User: The target is the proteinase inhibitor I42 chagasin domain-containing protein from Zymomonas mobilis.

Target sequence: MKKMLLFFTFLLPTYCLAAPTEDINVKNNSNFEIKLPSNPTTGFGWMVKTIPDNVILTGMSYKQSDNCNGADGCGGEETLFFKALKKGKGNIILKYGRPFEKIPAKSTIKTVFVK

Starting minibinder sequence: GKPKIFVYAYIFSFSAKKGGKERKYFFQFKFFYPDKKKKPPSKEEVEKEFEKYRDDFIEFLEAFD

Backbone model:
Amino acid sequence: MKKMLLFFTFLLPTYCLAAPTEDINVKNNSNFEIKLPSNPTTGFGWMVKTIPDNVILTGMSYKQSDNCNGADGCGGEETLFFKALKKGKGNIILKYGRPFEKIPAKSTIKTVFVK
Amino acid sequence: GKPKIFVYAYIFSFSAKKGGKERKYFFQFKFFYPDKKKKPPSKEEVEKEFEKYRDDFIEFLEAFD
């Protein structure tokens, strides 16, 4: 009896993962926020790469998660504060990582529509 | 009670050439302290120290774009 050797080549699908995008709709001359998960106990934080010309960054805050029950190693939520200055559309690009490392751990894009 | 984390942040903007083009960048330096008596360096001191690492920060921001 001849043994038939069947080579089954499994071609794994290649996933192209794009950075997440979200739309933000705000009125002209209004403040708005972007809230992002963050764990600064490891030195990680959100940094701004790009802001549209019609938006300014005004500040930042951090709140540890309520689910931490006071644990020090638990992360939380970073809030970035912005003000829309003029009608228009543009992208805010944010990077998550430790400052001055070569590679951020995450990147996200928020499209801002100022009406 | 719960331990508190005290946060201080400085926000700067600066311009630098990347790939032959002038680009505007934002630098935000954050300090997290377990004790309210702790104080960050002055904004001026932080900005001066940042100059040593400006190119590394730009490289970080431009990664994955």

All structures, and all effects of mutations on binding, are computed rather than measured.

Binder R23 grazes target K49, and L61 contacts target K49 and K95. Binder K30 meets the target's W46 backbone, M60 and E78. Does R23F/K30E/L61Y impair binding?

Expert: Yes, predicted binding is impaired, and no reliable pose emerges. K30E may replace the salt bridge to target E78 with repulsion, though its effect is not isolated.

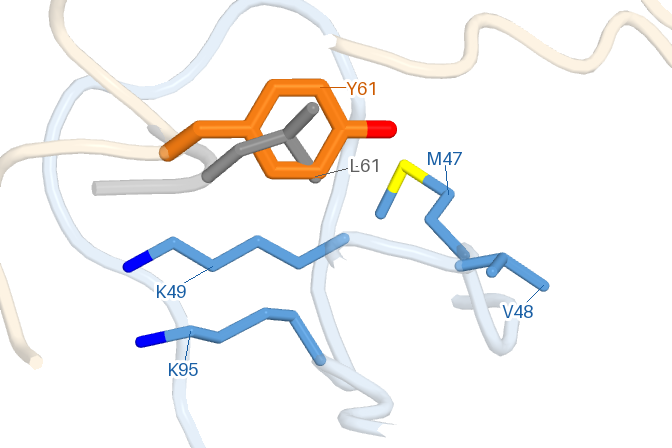
Binder L61Y is shown near target M47, K49 and K95, with the old side chain gray, the new one orange and target residues blue. These views use one predicted model apiece and draw its polar contacts as dashes; the description keeps to bonds found in a majority of the models.

User: Binder I11 rests on target L57 and G59, F26 on target I51, and D65 pairs with target K49 and K95. Does I11P/F26I/D65L reduce binding?

Expert: Yes, it is predicted to reduce it. The binder cannot be placed with confidence, but proline may disrupt its first strand, and leucine cannot form salt bridges.

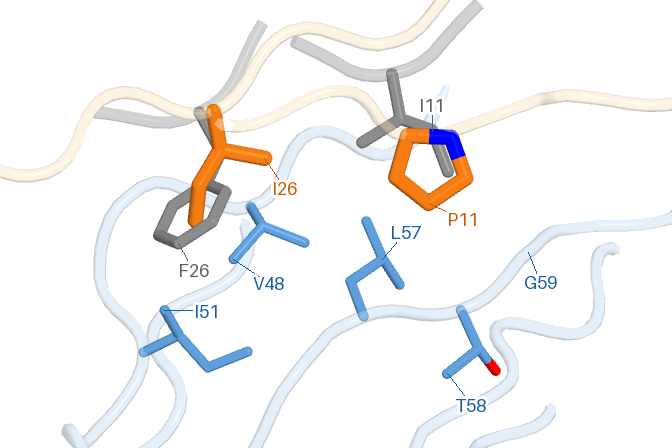
Binder I11P and F26I are shown with target I51, L57 and G59.

User: Binder P3 brushes target Q64, F64 lies against target P104, and D65 pairs with target K49 and K95. Is P3R/F64W/D65W predicted to bind more strongly?

Expert: No, it appears to bind more weakly, with no dependable pose. Losing the charge of binder D65 may again contribute.

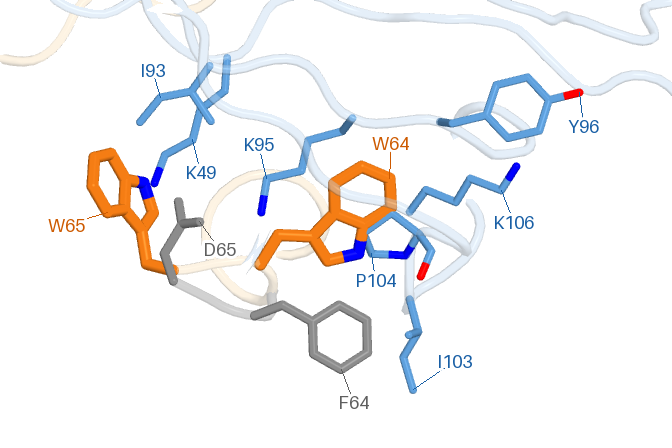
Binder F64W and D65W are overlaid on the starting pose near target K49, K95 and P104.

User: Binder F57 touches target F100, F64 touches target P104, and F60 nestles among target M47, K95, G97, E101, I103 and P104. Does F57V/F60E/F64Q impair binding?

Expert: Yes, modelled binding is impaired. The new contacts are uncertain, but glutamate probably suits this partly nonpolar pocket poorly.

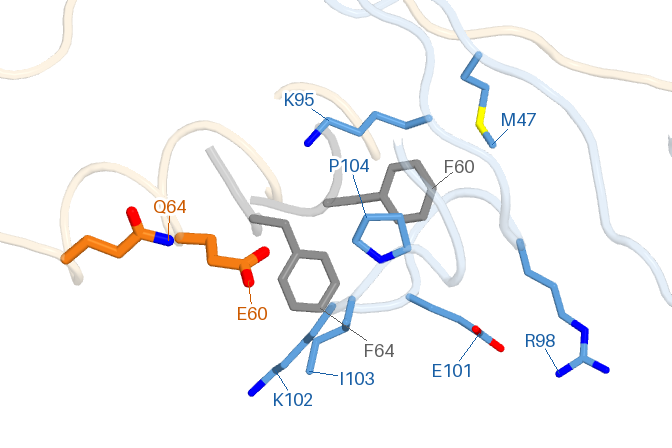
Binder F60E and F64Q are overlaid on the starting pose near target M47, I103 and P104.

User: In the binder's loops, G19 and P34 make no lasting target contact, while F64 touches target P104. Does G19D/P34R/F64N reduce binding?

Expert: No, it increases predicted binding, and this mutant becomes the parent sequence. Binder R34 forms a salt bridge with target D72, N64 grazes target I103, and D19 stays free. Binder Q28 also gains target M60, and D65 reaches target P104 and the S107 backbone. The new charge pair plausibly helps, though no mutation is tested alone.

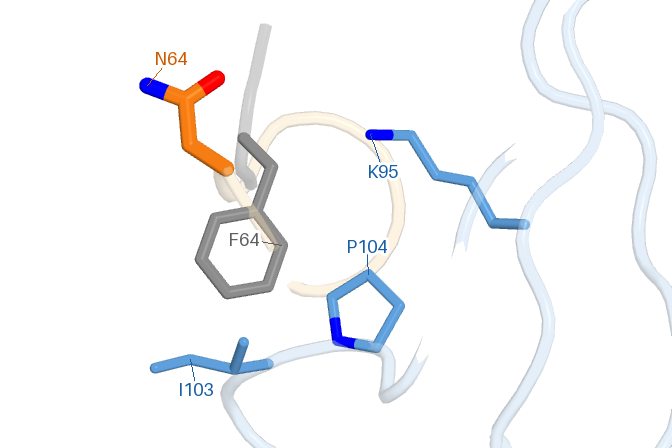
Binder F64N is shown with target K95, I103 and P104.

User: In the binder's helix, Y53 touches target F100, D56 grazes it, and L61 meets target K49 and K95. Is Y53W/D56F/L61F predicted to bind more strongly?

Expert: No, it appears to bind far more weakly. No pose is reliable, but the larger side chains may crowd this helix face.

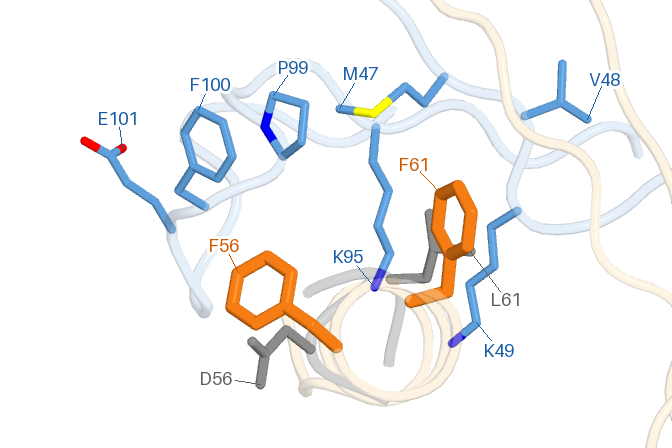
Binder L61F and D56F are shown with target K49, K95 and F100.

User: On the binder's strands, A9 contacts target M60, F26 target V48 and I51, and F32 target P40 and Y62. Does A9V/F26V/F32Y impair binding?

Expert: No, it greatly improves predicted binding, and these mutations join the parent sequence. Binder V9 and Y32 keep the same partners, while V26 meets target V48 and L57. Binder Q28 trades target M60 for a hydrogen bond to the target's W46 backbone, and F60 gains target K95 and P99. Valine favors strands and may seat the sheet better, but the credit belongs to the set.

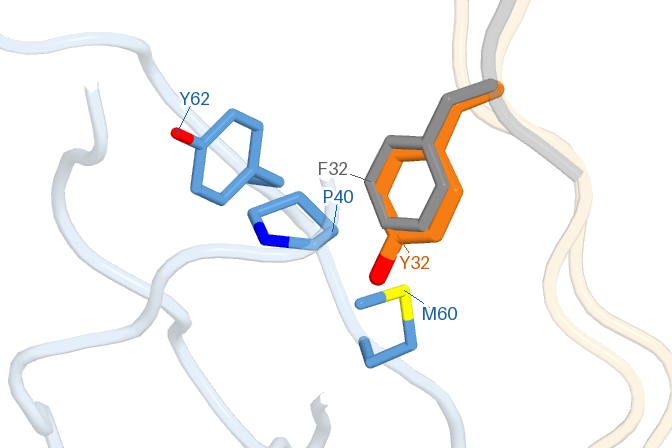
Binder F32Y is shown with target P40, M60 and Y62.

User: Binder Q28 contacts the target's W46 backbone and L57, while binder P3 and K38 lack steady partners. Does P3G/Q28E/K38E reduce binding?

Expert: Yes, it sharply reduces predicted binding and leaves the pose uncertain. Binder E28 may be repelled by target E78.

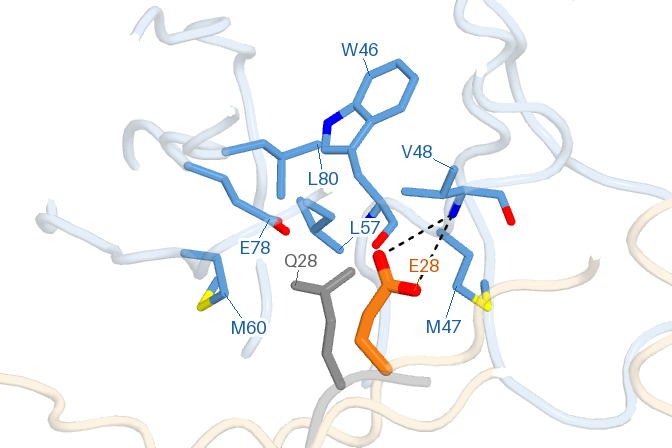
Binder Q28E is shown with target W46, L57 and E78.

User: Binder Y32 touches target P40 and Y62, F57 target M47, P99 and F100, and L61 target K49. Is Y32F/F57Y/L61F predicted to bind more strongly?

Expert: No, it appears much weaker. Binder F32 keeps its partners, Y57 retains only target P99, and F61 spreads over target M47, V48, K49 and K95. The binder shifts, and its F27 loses target M47 and P99, suggesting that added helix bulk disturbs neighboring packing.

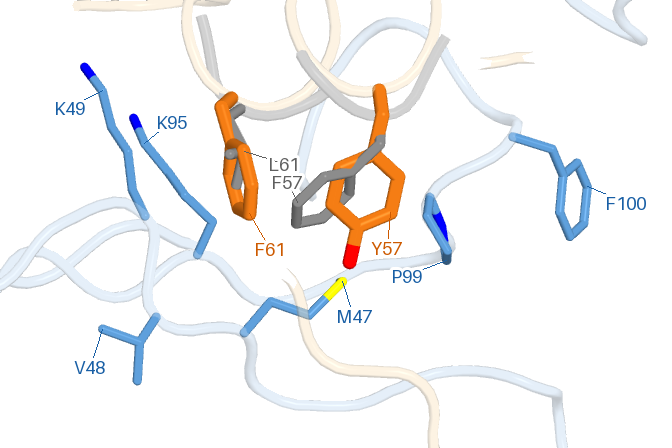
Binder L61F and F57Y are shown with target M47, K49, P99 and F100.

User: Binder F57 contacts target M47, P99 and F100, A63 target I103, and D65 target K95, P104, K106 and S107. Does F57N/A63M/D65E impair binding?

Expert: Yes, computed binding is severely impaired, with no trustworthy pose. Asparagine gives up aromatic packing, and the longer glutamate may misalign the hydrogen bonds to target S107.

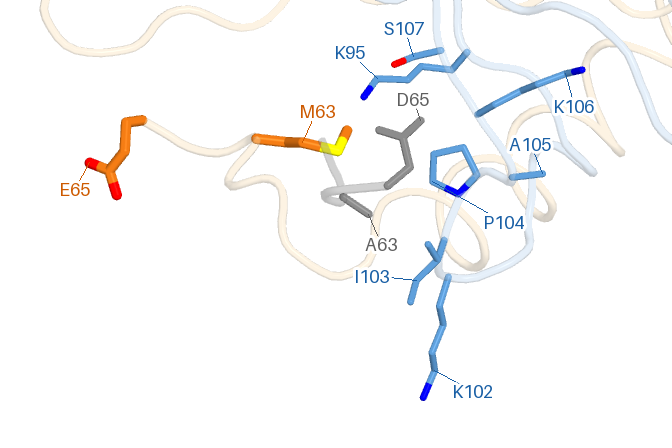
Binder D65E and A63M are overlaid on the parent pose near target K95, I103 and S107.

User: Binder Y32 rests on target P40 and Y62, while binder F57 and F60 cover target M47 and the loop around P99. Does Y32V/F57L/F60S reduce binding?

Expert: Yes, predicted binding falls steeply. The placement is unresolved, but smaller side chains probably cannot fill the space these rings occupy.

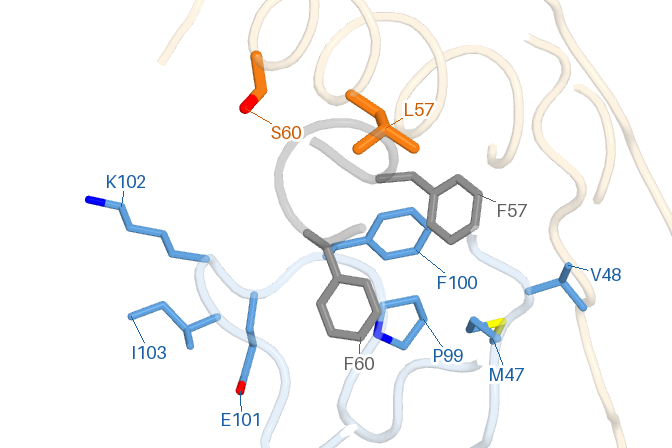
Binder F60S and F57L are overlaid on the parent pose near target M47, P99 and F100.

User: Binder K30 engages target W46, M60 and E78, N64 brushes target I103, and binder E47 has no steady partner. Is K30R/E47L/N64E predicted to bind more strongly?

Expert: No, it appears to bind more weakly. Binder R30 keeps lysine's interactions and adds target G45 and M47, while binder L47 and E64 gain nothing. The contacts do not explain the decline.

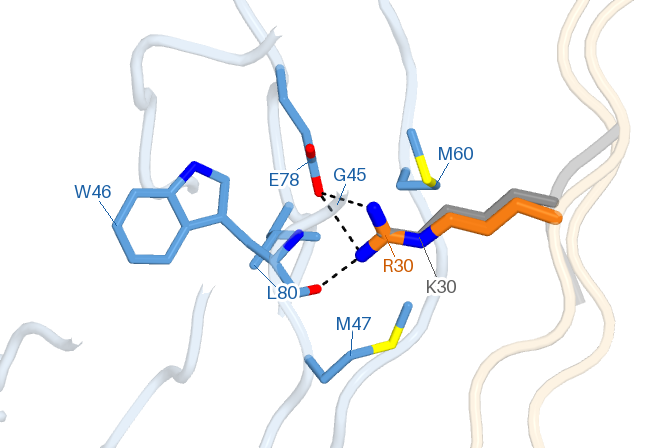
Binder K30R is shown with target G45, W46, M60 and E78.

User: Binder Y32 touches target P40 and Y62, F60 fills the pocket by target M47 and I103, and E62 pairs with target K49. Does Y32I/F60Q/E62W impair binding?

Expert: Yes, predicted binding is greatly impaired, and no convincing pose emerges. Lost ring packing and a lost salt bridge are both plausible causes.

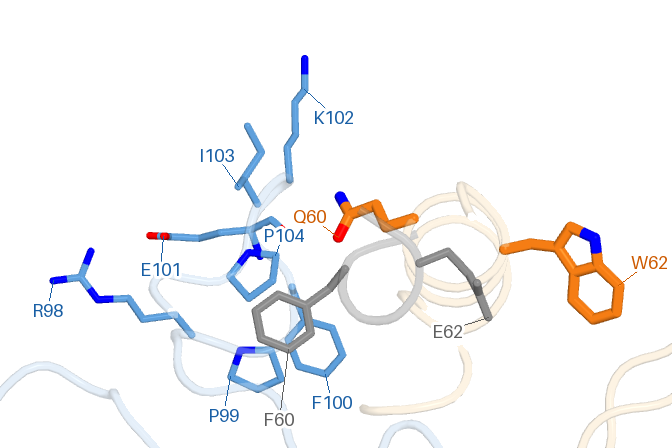
Binder F60Q and E62W are overlaid on the parent pose, with target P99, I103 and P104 drawn.

User: Binder V9 contacts target M60, while E59 grazes target K102 and N64 target I103. Does V9Y/E59D/N64F reduce binding?

Expert: Yes, it greatly reduces modelled binding. Binder Y9 adds target G59, and F64 covers target I103 and P104. However, binder Q28 exchanges its backbone partner, target W46, for G59, and binder F57 and F60 lose target P99. The new rings may displace more useful contacts.

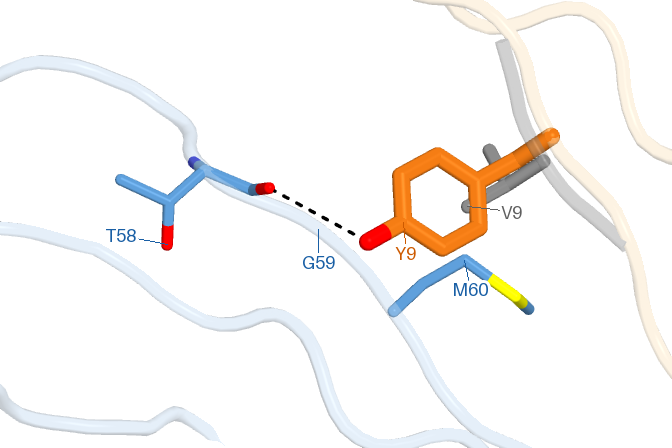
Binder V9Y is shown with target T58, G59 and M60.

User: Binder R23 skims target K49 and T50, Q28 meets target W46 and L57, and F57 target M47, P99 and F100. Is R23K/Q28K/F57Y predicted to bind more strongly?

Expert: No, it appears far weaker, although binder K23 hydrogen-bonds to target K49 and T50, and K28 pairs with target E78. Binder Y57 keeps only target F100, and F27 loses target M47 and F100. Both F57Y mutants erode this nonpolar cluster, so the hydroxyl may fit poorly.

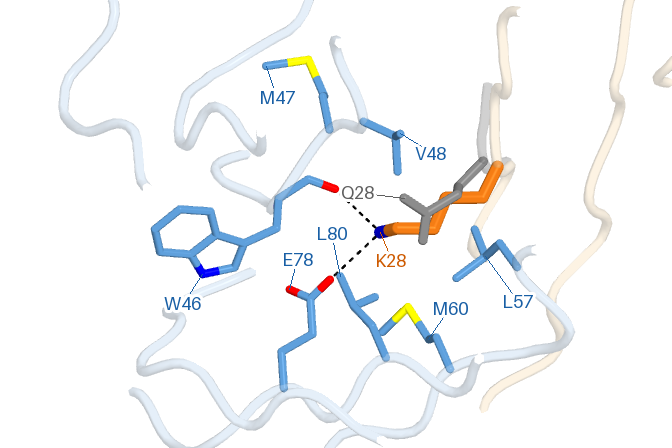
Binder Q28K is shown with target W46, M60, E78 and L80.

User: Binder Y32 lies against target P40 and Y62, R34 pairs with target D72, and Y53 touches target F100. Does Y32F/R34V/Y53I impair binding?

Expert: Yes, a severe impairment is predicted. The pose is unclear, but losing the salt bridge and a ring beside target F100 could both matter.

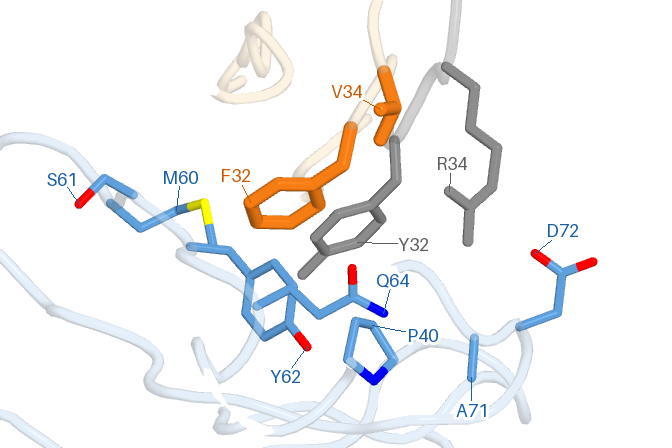
Binder Y32F and R34V are overlaid on the parent pose near target P40, Y62 and D72.

User: Binder Q28 contacts target W46 and L57, Y32 target P40 and Y62, and D56 target F100. Does Q28F/Y32V/D56M reduce binding?

Expert: Yes, computed binding drops sharply. Binder F28 contacts target V48, L57, M60 and L80, and M56 adds target P99, but V32 loses target Y62. The added packing apparently cannot offset that loss and the missing hydrogen bond to target W46.

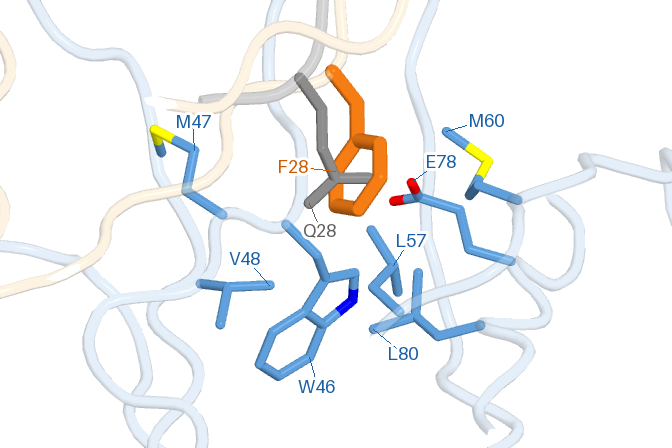
Binder Q28F is shown with target W46, V48, L57 and M60.

User: Binder I5 touches target Y62 and Q64, F57 target M47, P99 and F100, and L61 target K49. Is I5L/F57R/L61Y predicted to bind more strongly?

Expert: No, it appears much weaker and cannot be placed reliably. Binder R57 may bury a charge in the nonpolar cluster, and Y61 may crowd it.

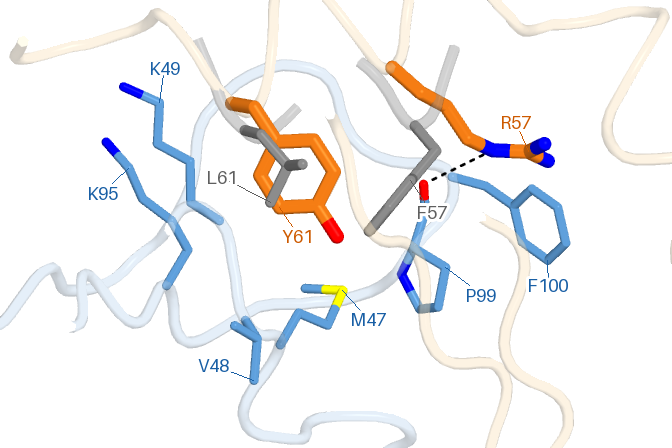
Binder L61Y and F57R are shown with target M47, K49, P99 and F100.

User: Binder V26 rests on target V48 and L57, Y32 on target P40 and Y62, and R34 pairs with target D72. Does V26N/Y32F/R34A impair binding?

Expert: Yes, predicted binding is heavily impaired, with no settled pose. Asparagine probably suits the nonpolar patch poorly, and alanine cannot keep the salt bridge.

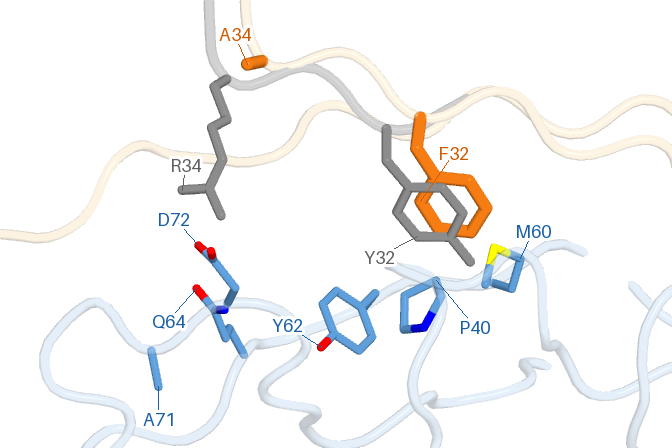
Binder Y32F and R34A are shown with target P40, Y62 and D72.

User: Which design comes out best overall?

Expert: The parent sequence carrying A9V, G19D, F26V, F32Y, P34R and F64N. It is predicted to bind far better than the start, with a confidently modelled interface.

Final sequence: GKPKIFVYVYIFSFSAKKDGKERKYVFQFKFYYRDKKKKPPSKEEVEKEFEKYRDDFIEFLEAND

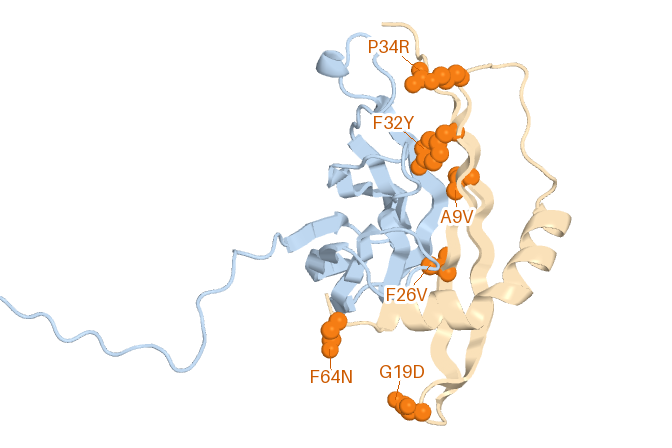
The final complex shows the target in pale blue and the binder in pale orange, with side chains that differ from the start as orange spheres.

User: What does this target want from a binder?

Expert: The predictions favor phenylalanines at binder positions 57 and 60, supported by F27, F50 and Y53, against target M47 and the loop from P99 to P104. On the binder's strands, they favor compact nonpolar residues at 9 and 26, facing target M60, V48 and L57, and tyrosine at 32 against target P40 and Y62.

They also favor hydrogen-bond donors at binder 28 and 30 for the target's W46 backbone, and complementary charges: binder K30, R34, E62 and D65 opposite target E78, D72, K49 and K95, respectively.

They disfavor smaller or polar replacements at binder 57 and 60, aromatic rings at 61, acids at 28 or 30, and proline in the first strand. Extra contacts are not expected to help when they displace the core packing. Because every mutant combines several mutations, each single-position preference remains an inference.